# Mutations at the interface of a minibinder for mouse CCL27

The target was mouse C-C motif chemokine 27 (CCL27).

Target sequence: LPLPSSTSCCTQLYRQPLPSRLLRRIVHMELQEADGDCHLQAVVLHLARRSVCVHPQNRSLARWLERQGKRLQGTVPSLNLVLQKKMYSHPQQQN

Starting binder sequence: FNPNSISFREFVRFAREYERENPGYARLVREMLQMVRENPDMFRFLGFDFTVAYRKNGGSRRKAMKEVLSFARSIAQ

Computed backbone of the complex, before any changes:
Amino acid sequence: LPLPSSTSCCTQLYRQPLPSRLLRRIVHMELQEADGDCHLQAVVLHLARRSVCVHPQNRSLARWLERQGKRLQGTVPSLNLVLQKKMYSHPQQQN
Amino acid sequence: FNPNSISFREFVRFAREYERENPGYARLVREMLQMVRENPDMFRFLGFDFTVAYRKNGGSRRKAMKEVLSFARSIAQ
Repeated sequence: LPLPSSTSCCTQLYRQPLPSRLLRRIVHMELQEADGDCHLQAVVLHLARRSVCVHPQNRSLARWLERQGKRLQGTVPSLNLVLQKKMYSHPQQQN
Repeated sequence: FNPNSISFREFVRFAREYERENPGYARLVREMLQMVRENPDMFRFLGFDFTVAYRKNGGSRRKAMKEVLSFARSIAQ
């Protein structure tokens, strides 16, 4: 949508594991690019009344989306595109 | 408290403070506190949300807690 970041950009990103209760409530996802309008790349998770700014390489989000993509093939094409572009690049190794 | 990182004890104290000031929220406060006690990831997230809301609202604990409680309600259902 043309409005999700039209007046504000994510400036603080959540980097910790996302609780499953939150993940189950995601309605829509958007990518914020670091492209001059916004200076920080982020995944914006839209819940019914709130949005959440998450680091693009958040592992719990990536893992959840991968599971959803396998179950929801063809159900949410825009979400799958975001997954393919961001979740299958070179993820940071975790110790 | 540190406005960049809220402890569990401080989070509970501010939630109870809000409950005392807003008795109509008592059930929601208790439900939120149960979620954060049961799941450390839930506390870490809602604590983070509190610190973001606190700064957004000019350093108001009351307004920040109201926003956090509204969010907790949306993910409890």

All structures and effects described here were predicted by computation and judged at the modelled interface; none was measured.

## Helices 3 and 4 of the binder

Trial 1 made D41L, R55K and F71I in the starting design, for a predicted loss of affinity. Binder D41 had rested on target P19, R55 had grazed target Q12, and F71 had lain against target L22, L47, R50 and V52. The variant could not be placed reliably, so its contacts could not single out a cause. The start remained the running best.

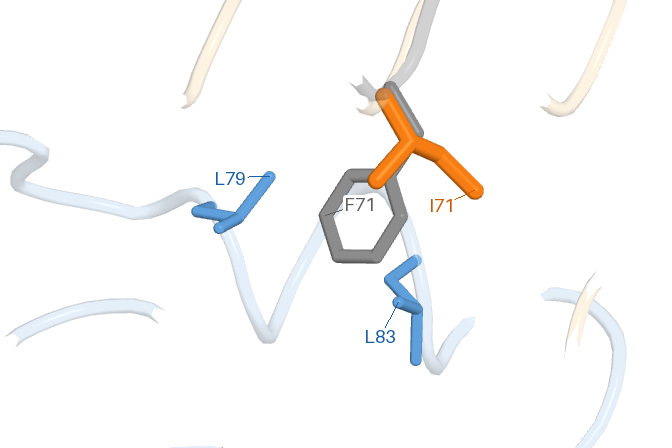
F71I near target L79 and L83, with the earlier binder overlaid on the new pose, the old side chain gray, the new one orange and target residues blue. Here and below, any dashes link polar atoms that lie close in one sampled model; the description keeps to bonds found in a majority of the models.

Trial 2 combined F71I, S74I and A76L, which the calculation strongly favored. The smaller I71 kept only target R50. Whereas S74 had merely brushed target R25, I74 packed against R25, L47 and R50 and made a backbone hydrogen bond with R25. Position 76 stayed peripheral, while binder F48 gained target Q12 and L13. Broader packing may explain the gain, though no mutation was isolated. All three were carried forward.

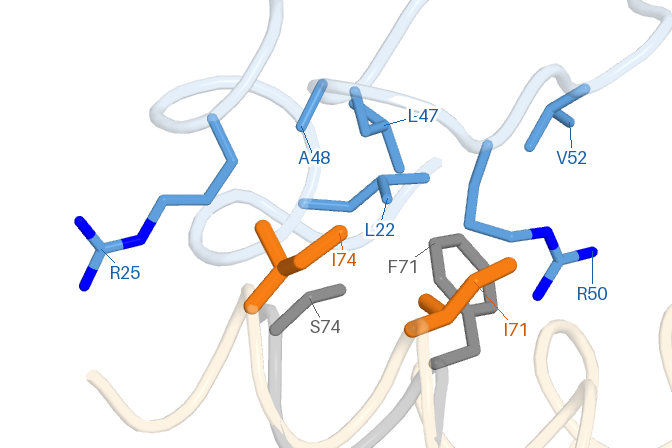
F71I and S74I among target L22, R25, L47, A48, R50 and V52.

In trial 3, R44A left predicted affinity about the same. Arginine and alanine both only skimmed target Y14, suggesting that the long, charged side chain added little. The mutation was not kept.

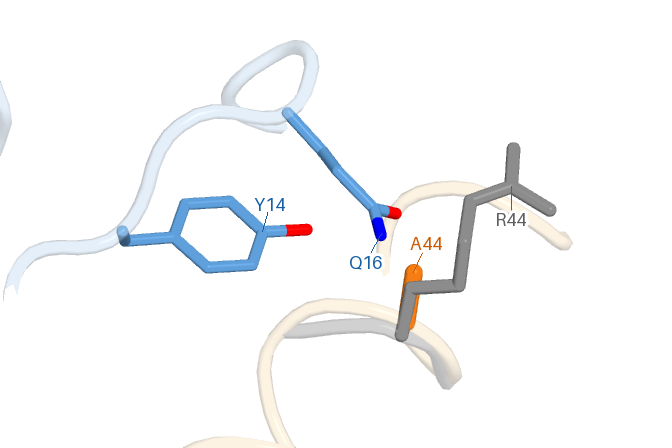
R44A beside target Y14 and Q16.

Trial 4 introduced F45L, I74D and I75Q, and was expected to reduce affinity sharply. Binder F45 had nestled among target Y14, P19, L22 and V52, I74 against R25, L47 and R50, and I75 against R21 and L22. No dependable pose emerged. Removing so much nonpolar surface at once probably undermined the interface, but the blame could not be divided, and the running best stood.

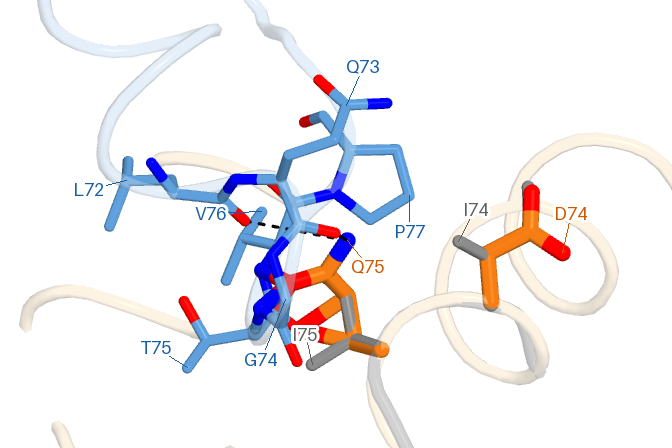
I75Q and I74D near target L72 through P77, with the earlier binder overlaid on the new pose.

## Around target R50 and R21

Trial 5 brought together R44A, D49Q and S70D, giving a predicted gain. Binder S70 had hydrogen-bonded to target R50; D70 formed a salt bridge, a close pairing of opposite charges. Meanwhile, position 49 gave up its own bridge to R50 and, as glutamine, settled against target V52. Since R44A alone had been neutral, this rearrangement around R50 was the likelier cause. The triple mutant became the running best.

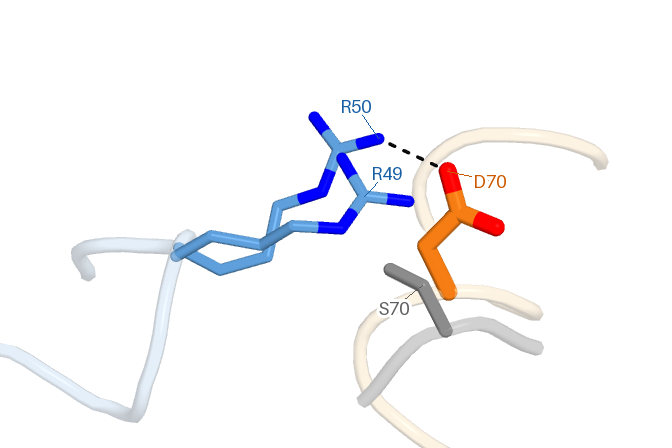
S70D beside target R49 and R50.

Trial 6, M35Q, was neither favored nor disfavored by the calculation. Glutamine turned a glancing contact with target R21 into a hydrogen bond, but binder I75 lost its packing there. An exposed hydrogen bond often buys little because it replaces bonds to water, which may have applied here. M35 stayed.

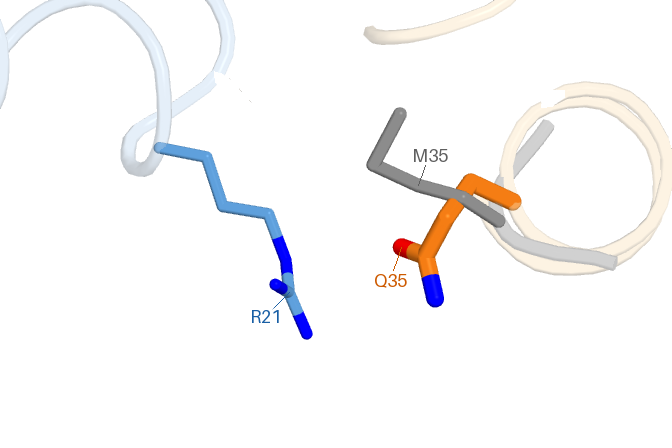
M35Q beside target R21.

Trial 7 tested N39D, which was expected to enhance affinity slightly. This binder loop position went from no consistent contact to a faint one with target P19. Binder M35 gained packing against target R21, while some packing elsewhere was lost. The contacts offered no clear explanation, although a negative charge might suit this arginine-rich surface. D39 was carried forward.

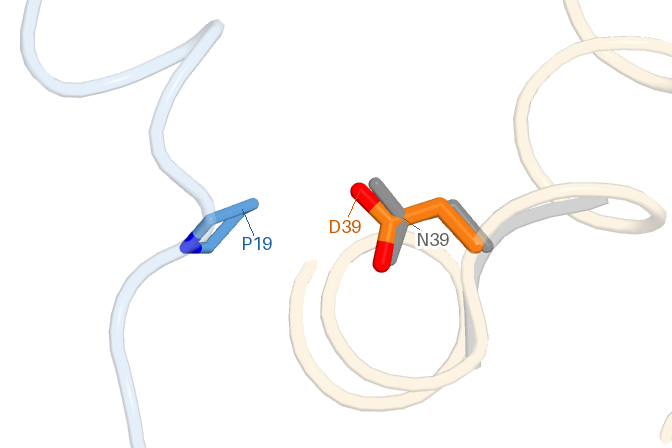
N39D beside target P19.

For trial 8, D39E, R55Y and D70Y produced a predicted loss. E39 reached target R21 with a salt bridge, but Y55 lost the hydrogen bond to target Q12, and Y70 leaned on target R50 without pairing with its charge. Those losses may have outweighed the new bridges, including one from binder E67 to R50. None of the mutations was kept.

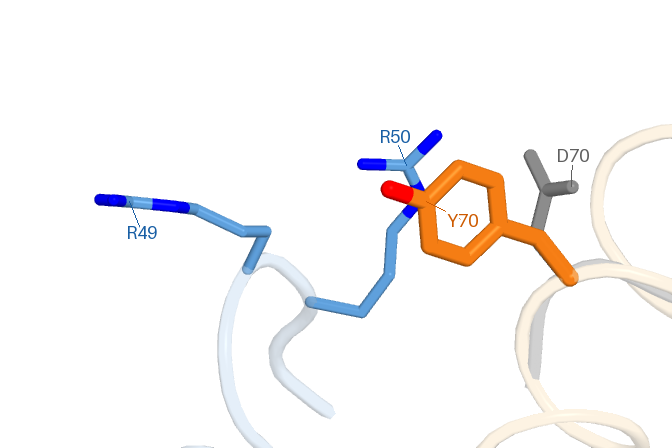
D70Y beside target R49 and R50.

Trial 9, comprising A44V, D70Q and Q77W, was disfavored by the calculation. V44 added packing against target Y14 and Q16, but Q70 traded the salt bridge to target R50 for a hydrogen bond, and W77 lost a backbone hydrogen bond with target R25. Either loss could have mattered, even with binder E67 again bridging to R50. The running best was unchanged.

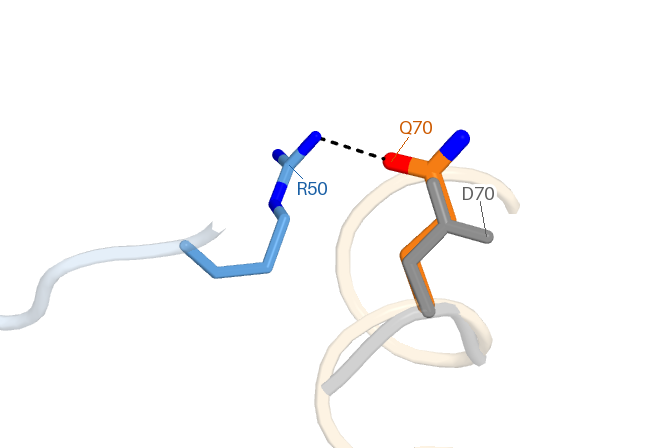
D70Q beside target R50.

## Target P19 and the surface facing helix 4

Trial 10 made M35F, I74E and I75D, with a large predicted loss. The binder shifted to another site: F35 met target R71, L72 and T75, E74 hydrogen-bonded to Q73, and D75 touched L79. Placing charges where isoleucines had covered target L22 and L47 may have destabilized the original pose, though the individual effects were not separable. The variant was dropped.

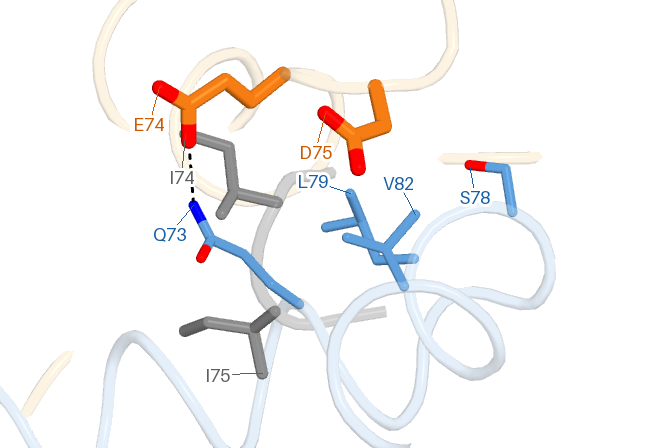
I75D and I74E near target Q73, S78, L79 and V82, with the earlier binder overlaid on the new pose.

In trial 11, D41L alone was expected to reduce affinity greatly. Aspartate had sat against target P19, and with leucine there was no trustworthy pose. That contact did not explain the result, since leucine can pack well against proline. Charge or polarity at position 41 perhaps mattered, which could also account for trial 1. D41 stayed.

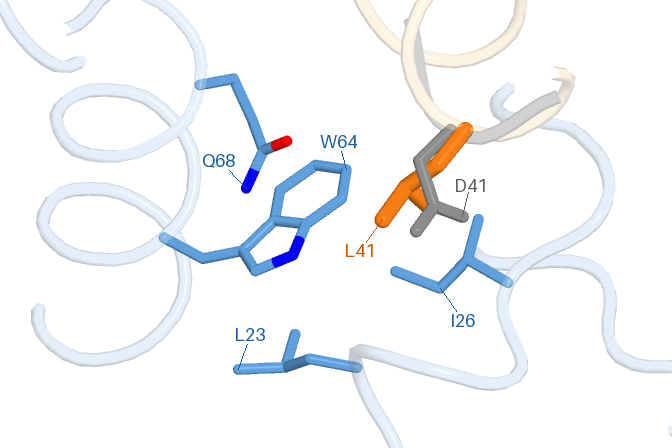
D41L near target L23, I26, W64 and Q68, with the earlier binder overlaid on the new pose.

Trial 12 tried D70E, with essentially no predicted change. Glutamate still lay against target R50, but the salt bridge passed to binder E67. The same handover had accompanied the losses with tyrosine and glutamine, so negative charge at 70 may matter more than the exact pairing, though those variants carried other mutations. D70 was retained.

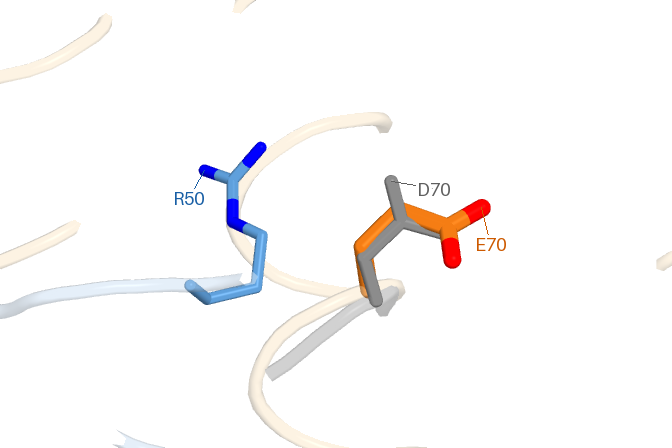
D70E beside target R50.

Trial 13, D41E, was about neutral in the calculation and was not adopted. Glutamate preserved the packing against target P19. Set beside the leucine result, this suggested that acidic or polar character counted for more than length here.

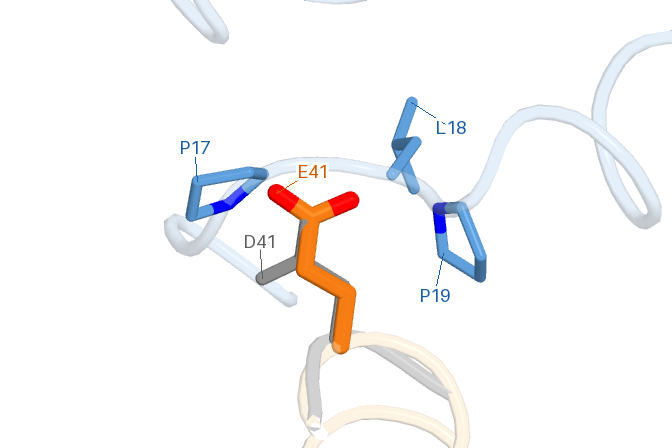
D41E beside target P17, L18 and P19.

Trial 14 made I74D, for a slight predicted gain. Isoleucine had packed against target L47 and R50, with a backbone hydrogen bond to R25. Aspartate instead lay along target L47, A48 and R49 and hydrogen-bonded to the backbone of R49 and R50. A carboxylate readily accepts bonds from a loop's backbone NH groups, plausibly repaying the lost nonpolar surface. The loss in trial 4 therefore probably owed more to F45L, I75Q or the combination, although the surrounding sequence differed. D74 was kept.

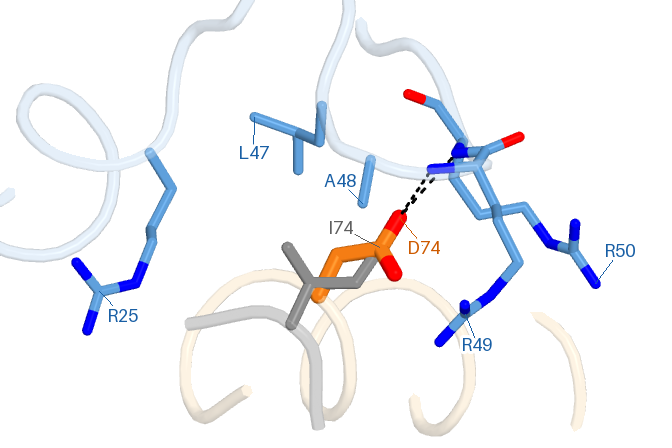
I74D among target R25, L47, A48, R49 and R50.

## The whole interface

The best design overall came from trial 14. It differed from the start by N39D, R44A, D49Q, S70D, F71I, S74D and A76L, together a large predicted gain.

Final binder sequence: FNPNSISFREFVRFAREYERENPGYARLVREMLQMVREDPDMFAFLGFQFTVAYRKNGGSRRKAMKEVLDIARDILQ

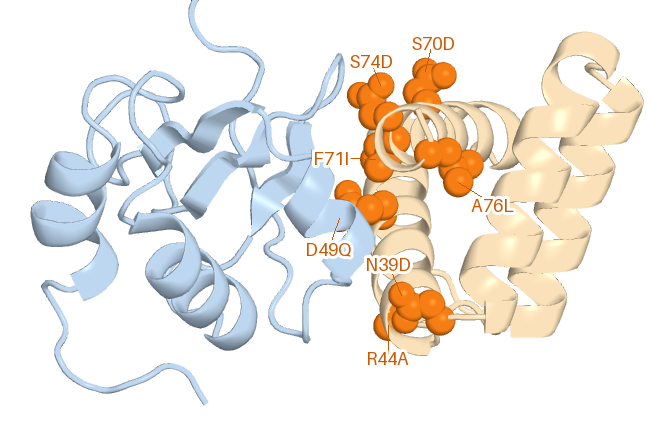
The final complex, with the target pale blue, the binder pale orange and side chains that differ from the start as orange spheres.

The predictions favor a nonpolar center with acidic residues around it. On binder helix 3, aromatic F45 covers target Y14, L18, P19, L22 and V52, and F48 extends the contact to Q12 and L13. On helix 4, I71 meets target R50 and V52, and I75 meets R21 and L22. Support for these side chains comes from contacts and combined mutations only.

Around that center, the calculation favors an acid at binder 41 beside target P19, probably another at 70 beside target R50, and, by small margins, aspartates at 39 and 74. Positions 35 and 44 tolerate glutamine and alanine, respectively. The predictions argue against leucine at 41 and, less certainly, against shrinking F45, making I75 polar or removing the charge at 70.